Design review of a minibinder against a bacterial DUF5606 domain-containing protein

Target sequence: MTLDKIVAIAGRPGLFEMVAQSRSGIIARSLVDGKRISSPINNQISVMTEIQIFCIGSEMPLTEVFDKMIAYEKGAVARISPKANKIDLEAYFFEVIDNYDDERVYPSDIKKIIQWYNILVSSKVIGLSEKKNKKATAETSTKENDSEQ

Starting binder sequence: PSPEEIERRFKENIKEALEFLEKVGTKRAKRNGEKIRELAKKLSEGESAHFDLFKHILNEIKEKDGLSEELFEKVLKSGKDAYEMKVEEKRQ

Predicted complex (target, then binder):
Amino acid sequence: MTLDKIVAIAGRPGLFEMVAQSRSGIIARSLVDGKRISSPINNQISVMTEIQIFCIGSEMPLTEVFDKMIAYEKGAVARISPKANKIDLEAYFFEVIDNYDDERVYPSDIKKIIQWYNILVSSKVIGLSEKKNKKATAETSTKENDSEQ
Amino acid sequence: PSPEEIERRFKENIKEALEFLEKVGTKRAKRNGEKIRELAKKLSEGESAHFDLFKHILNEIKEKDGLSEELFEKVLKSGKDAYEMKVEEKRQ
């Protein structure tokens, strides 16, 4: 999964790709509108690859949650609105992850996961054709553009 | 059974389950009663995406809140019947 530079930043909607890191903070680019921002090092930053989702008796990496959503949605954005009522959000998430811990994962968490999923799909960071991300660029360079075709 | 009978059985079984949960009276029983009420409404409207959660919550009611196996089976079956009938009506 290539999400190791994708972050959520406290106080800012959406998801960002880290571009550069300095002693005073990070420079990131919005996946929603492409604008660069500077975020102080002291802001709370959540890296997508470090987030865990509670399940009964275990935890699931958020990256695996997104993989299950990709399979469920067949690579499309979520069929449910993030603004759906609480029971609809819970029913949706249970279809994706049938052992998620509904006492620890709240409807507001599900809303956020769906919002993030939609951003990642719409910006083409994740999708059905992940097969080349790990291998296809190994021989010449890490350029994704060459492996797209 | 007729469409009206299927709907009536489901509503009666849900009412009985909700009355049980009200007598239990715990925070969990209240939360589960609220969820079951909402899910029953969705199933009666033919919403297929809600059946798996309905079964899961109903099973929690049986295992943790003490709903009898008999009422569990009646609620589950009547809920499935109501949901499937509504889905079939929409296809026609």

None of these binders was made or assayed; all structures and binding effects are predictions.

1. The first mutation was p.Glu60Lys, in binder helix 3, where the glutamate sat close to the like charges of target Asp102 and Glu103. It improved predicted binding and became the working design. Lys60 formed salt bridges with both acids, and binder Arg28 gained one with Glu103. Reversing the charge probably turned repulsion from this acidic loop into attraction.

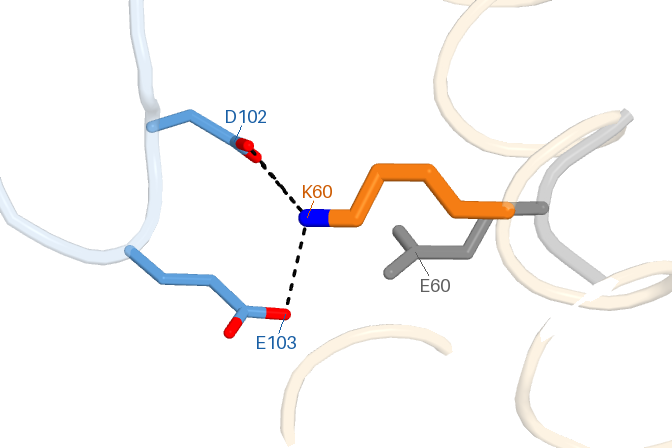
Close-up of p.Glu60Lys, with the old side chain in gray, the new one in orange, and target Asp102 and Glu103 in blue. Each close-up shows one of several predicted models, with close polar atoms joined by dashes; the discussion ignores those that don't recur across predictions.

2. In helix 2, p.Lys35Val replaced a lysine that lay against target Ile87 and formed salt bridges with Glu90 and Asp102. The call was that predicted binding fell sharply, and Lys35 stayed. The variant could not be placed reliably on the target. A short, uncharged valine presumably could not stand in for a side chain that reached both acids.

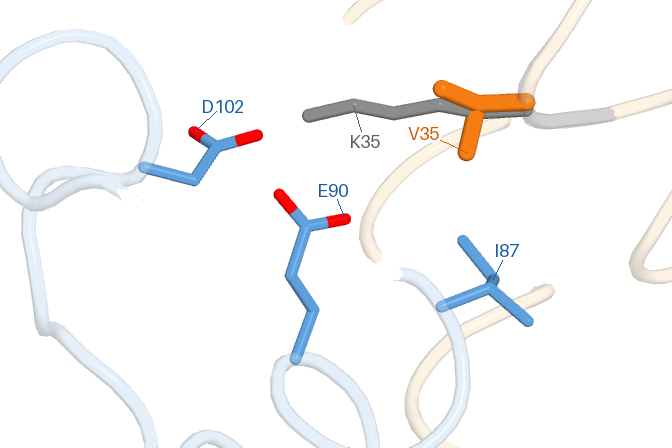
The p.Lys35Val variant laid onto the earlier design's pose, with target Ile87, Glu90 and Asp102.

3. The mutation p.His50Tyr changed a helix 3 histidine that hydrogen-bonded to target Asp88 and touched Ala91. Next to the working design, the variant was predicted to bind far worse, and it was dropped. Tyr50 kept both contacts, but binder Arg28 lost its salt bridge to target Glu103, and binder Asp52 no longer rested on target Glu95. The larger ring may have shifted the binder, though these changes do not readily explain so large a loss.

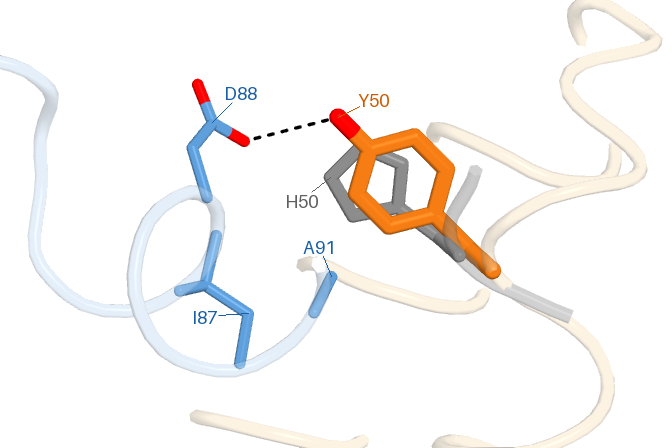
Close-up of p.His50Tyr with target Ile87, Asp88 and Ala91.

4. The next round made p.Glu47Asp, at a binder loop position with no lasting target contact. Checked in silico, it looked like a wash and was not kept. Asp47 also stayed clear of the target, so shortening this acid probably changed little at the interface.

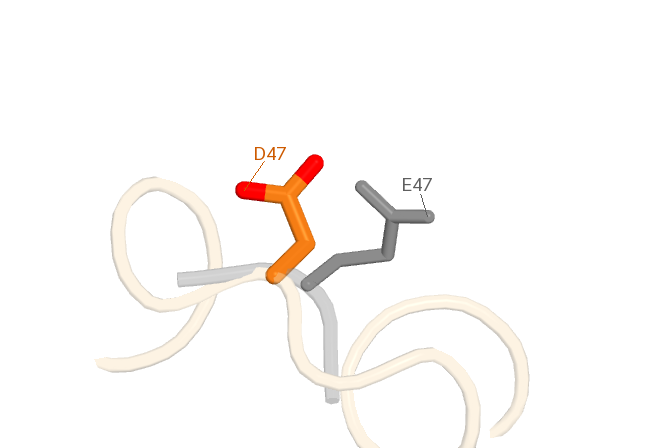
Close-up of p.Glu47Asp, with no target residue near enough to draw.

5. This round combined p.Glu38Leu/p.His56Ala/p.Lys60Thr. Glu38, in helix 2, had touched target Ile87; in helix 3, His56 had leaned on target Phe94, and Lys60 had paired with target Asp102 and Glu103. The combination greatly weakened modelled binding and was set aside. Ala56 still touched Phe94, but neither Leu38 nor Thr60 held a contact. Losing the Lys60 salt bridges was a plausible cause, given round 1, although no mutation's share was isolated.

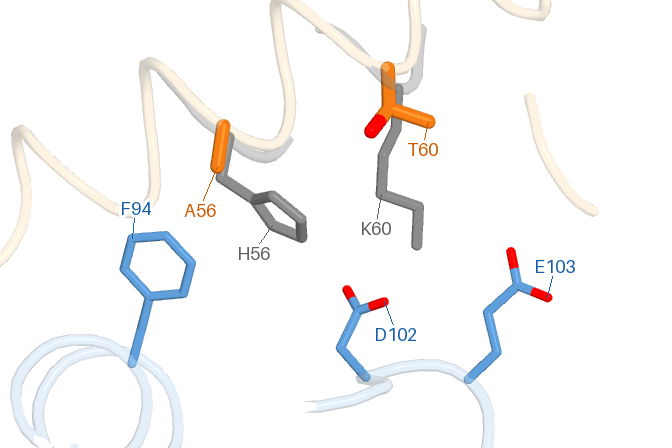
Close-up of p.His56Ala/p.Lys60Thr with target Phe94, Asp102 and Glu103.

6. In helix 1, p.Glu22Lys reversed the charge of a residue that did not engage the target. Predicted binding came out flat, and Glu22 remained. The lysine found no partner either, which suggested that added positive charge helped only where it could reach the target's acids.

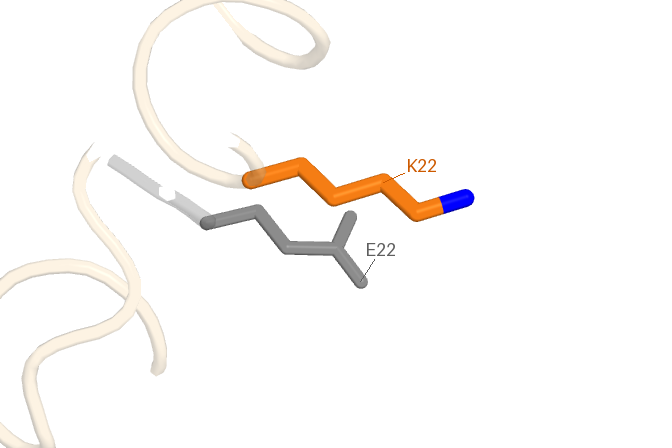
Close-up of p.Glu22Lys, with no target residue within drawing range.

7. The set p.Lys35Arg/p.Leu53Arg/p.His56Leu spanned helices 2 and 3. Lys35 had engaged target Ile87, Glu90 and Asp102, Leu53 had nestled against target Glu90, Ala91 and Phe94, and His56 had also touched Phe94. Compared with the working design, this variant was expected to bind much worse, and it went no further. No dependable bound arrangement emerged. Forcing a charged arginine into the leucine's packing site may have been costly, but either of the other mutations could also have been responsible.

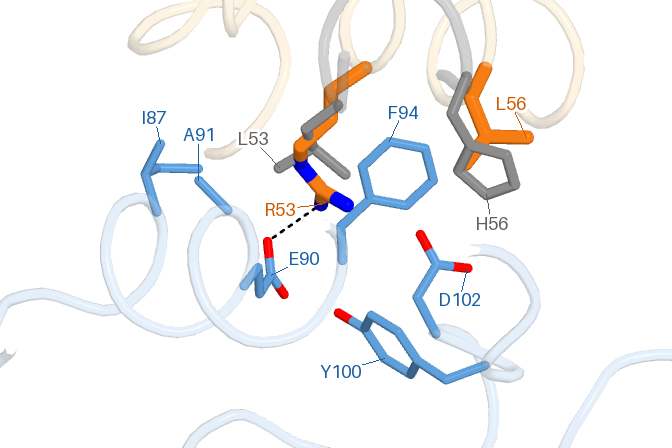
Close-up of p.Leu53Arg/p.His56Leu with target Ile87, Glu90, Ala91, Phe94, Tyr100 and Asp102.

8. In p.Ala40Val/p.His56Lys/p.Leu71Arg, only His56 had a regular partner, target Phe94; Ala40 in helix 2 and Leu71 in helix 4 had none. In silico, the set looked like a downgrade, and it was not adopted. Lys56 still touched Phe94 and added a hydrogen bond to the backbone of target Asp98, while binder His50 lost touch with target Ala91. Val40 and Arg71 stayed off the interface. The cost could have come from losing the histidine ring or from disturbing the binder's own fold.

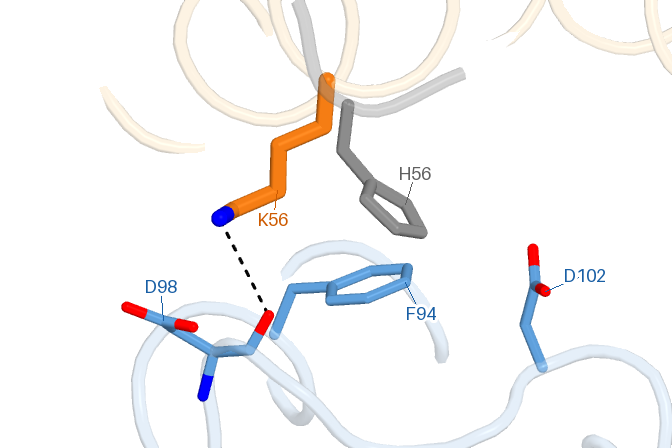
Close-up of p.His56Lys with target Phe94, Asp98 and Asp102.

9. The mutation p.Leu39Gln replaced a helix 2 leucine that rested against target Ile87. It severely weakened predicted binding, so Leu39 was retained. The variant had no well-defined position on the target. Glutamine is similar in size but polar, which suggested that this spot needed a hydrophobic partner for the isoleucine.

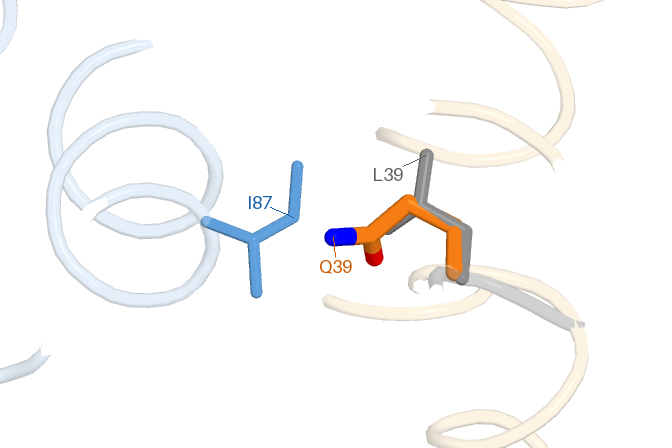
The p.Leu39Gln variant laid onto the earlier design's pose, with target Ile87.

10. With p.His56Asn, the helix 3 histidine beside target Phe94 was changed alone. The computed call was that binding went down, and His56 stayed. Asn56 still touched Phe94, but binder Lys60 lost its salt bridge to target Glu103. Histidine's ring may suit the phenylalanine better than a small amide does. That reading also fitted the alanine, leucine and lysine variants, although each carried other mutations.

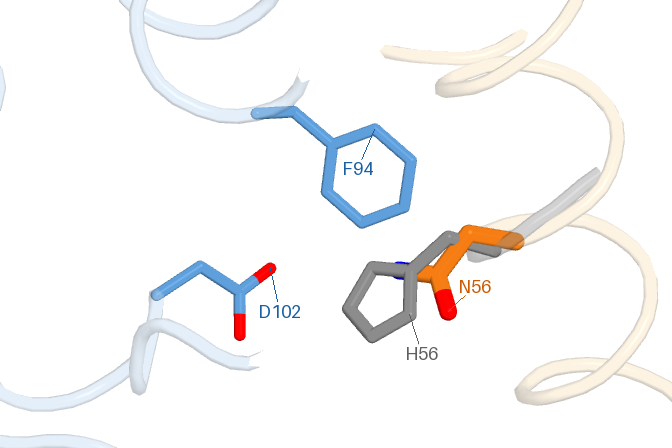
Close-up of p.His56Asn with target Phe94 and Asp102.

11. The mutation p.Lys35Leu returned to the helix 2 lysine that contacted target Ile87, Glu90 and Asp102. Against the working design, the variant was modelled as binding far worse and was discarded. Again there was no trustworthy complex to inspect. Since leucine, like valine, offered hydrophobic surface without charge, the lysine's salt bridges were probably what the site depended on.

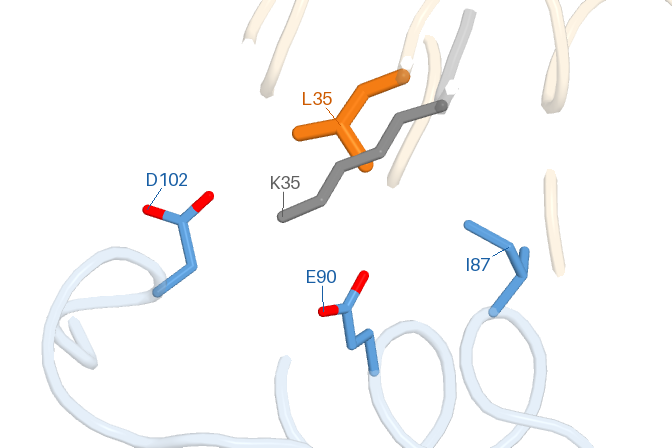
Close-up of p.Lys35Leu with target Ile87, Glu90 and Asp102.

12. In helix 3, p.Leu53Phe exchanged the leucine lying against target Glu90, Ala91 and Phe94. Checked computationally, it looked like an upgrade, and it joined Lys60 in the working design. Phe53 kept those contacts and also reached target Ile87 and Asp102. The broader ring likely filled the space more completely while giving Phe94 an aromatic neighbor.

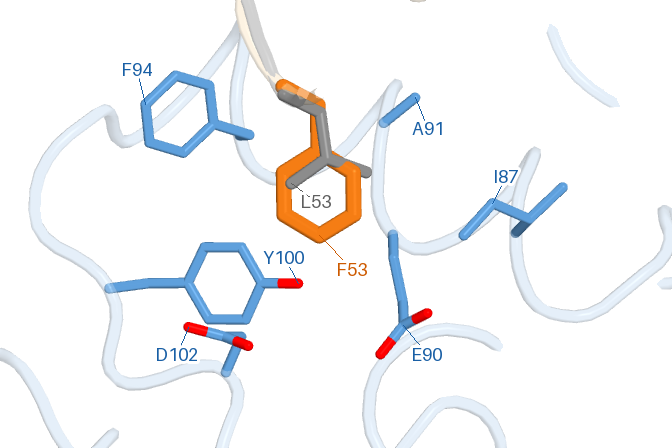
Close-up of p.Leu53Phe with target Ile87, Glu90, Ala91, Phe94, Tyr100 and Asp102.

13. The mutation p.Glu38Asp shortened the helix 2 acid that touched target Ile87. It had essentially no effect on predicted binding, and the working design was left unchanged. Asp38 made the same contact, so the glutamate's extra length appeared unnecessary.

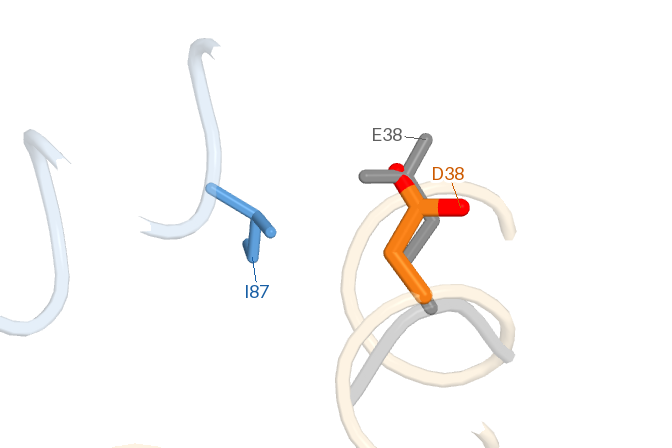
Close-up of p.Glu38Asp with target Ile87.

14. Also in helix 2, p.Arg28Met replaced the arginine that formed a salt bridge with target Glu103. The prediction was that binding stayed about level, and Arg28 was kept. Met28 only grazed Glu103. The bridge apparently contributed little, perhaps because binder Lys60 already paired with that acid.

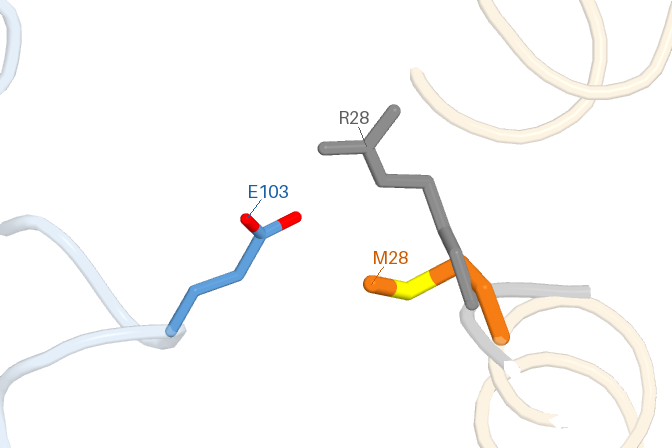
Close-up of p.Arg28Met with target Glu103.

15. This round made p.Glu38Asp/p.Asp52Asn/p.Ala82Tyr. Glu38 had touched target Ile87, Asp52 in helix 3 had lain against target Phe94 near the like charge of Glu95, and Ala82 in helix 4 had no persistent contact. Next to the working design, the variant was predicted to bind better, and all three mutations were carried forward. Asp38 still touched Ile87, Asn52 hydrogen-bonded to Glu95, and Tyr82 stayed off the interface. Binder Lys35 gained a hydrogen bond to the backbone of target Asp102, while binder His56 lost one to Asp102 and binder His50 lost contact with target Ala91. Relief of repulsion at position 52 was a plausible reason, since p.Glu38Asp alone had been neutral, but no variant separated it from p.Ala82Tyr.

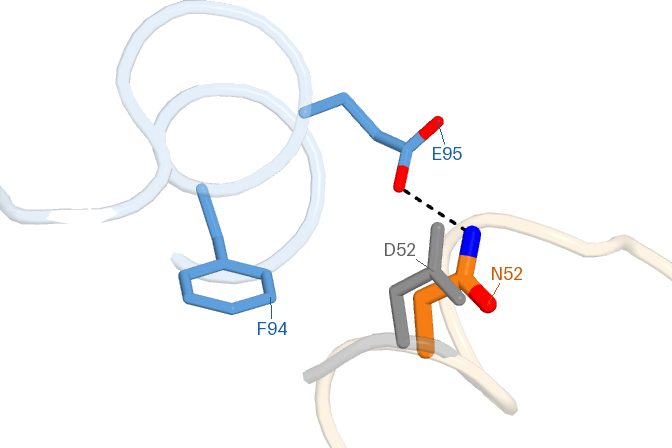
Close-up of p.Asp52Asn with target Phe94 and Glu95.

The best design overall came from round 15 and carried p.Glu38Asp/p.Asp52Asn/p.Leu53Phe/p.Glu60Lys/p.Ala82Tyr. It was predicted to bind far better than the start, with a confidently modelled interface.

Final binder sequence: PSPEEIERRFKENIKEALEFLEKVGTKRAKRNGEKIRDLAKKLSEGESAHFNFFKHILNKIKEKDGLSEELFEKVLKSGKDYYEMKVEEKRQ

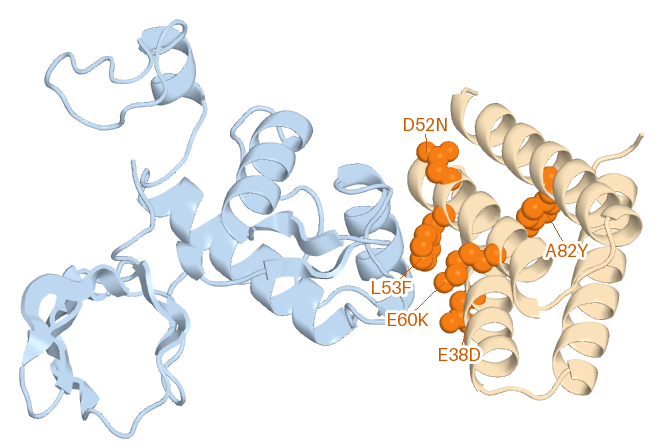
The whole final complex, with the target in pale blue, the binder in pale orange, and side chains that differ from the start as orange spheres.

The predictions favored a binder whose helices 2 and 3 covered target Ile87, Ala91 and Phe94 and met the neighboring acids with positive charge. On the binder, packing called for hydrophobic Leu39, a large aromatic residue at 53 and histidine at 56. Lys35 served target Glu90 and Asp102, and Lys60 served target Asp102 and Glu103. Target Asp88 was met by binder His50, which was strongly preferred to tyrosine, and by binder Lys42, which was never varied. A neutral hydrogen-bond donor at 52 appeared to suit target Glu95, though that evidence came from a combined round. Binder positions 22, 28, 38 and 47 tolerated the single mutations tried. The predictions argued against an acid at 60, an uncharged aliphatic residue at 35, a polar residue at 39, a bulkier ring at 50 and a small amide at 56.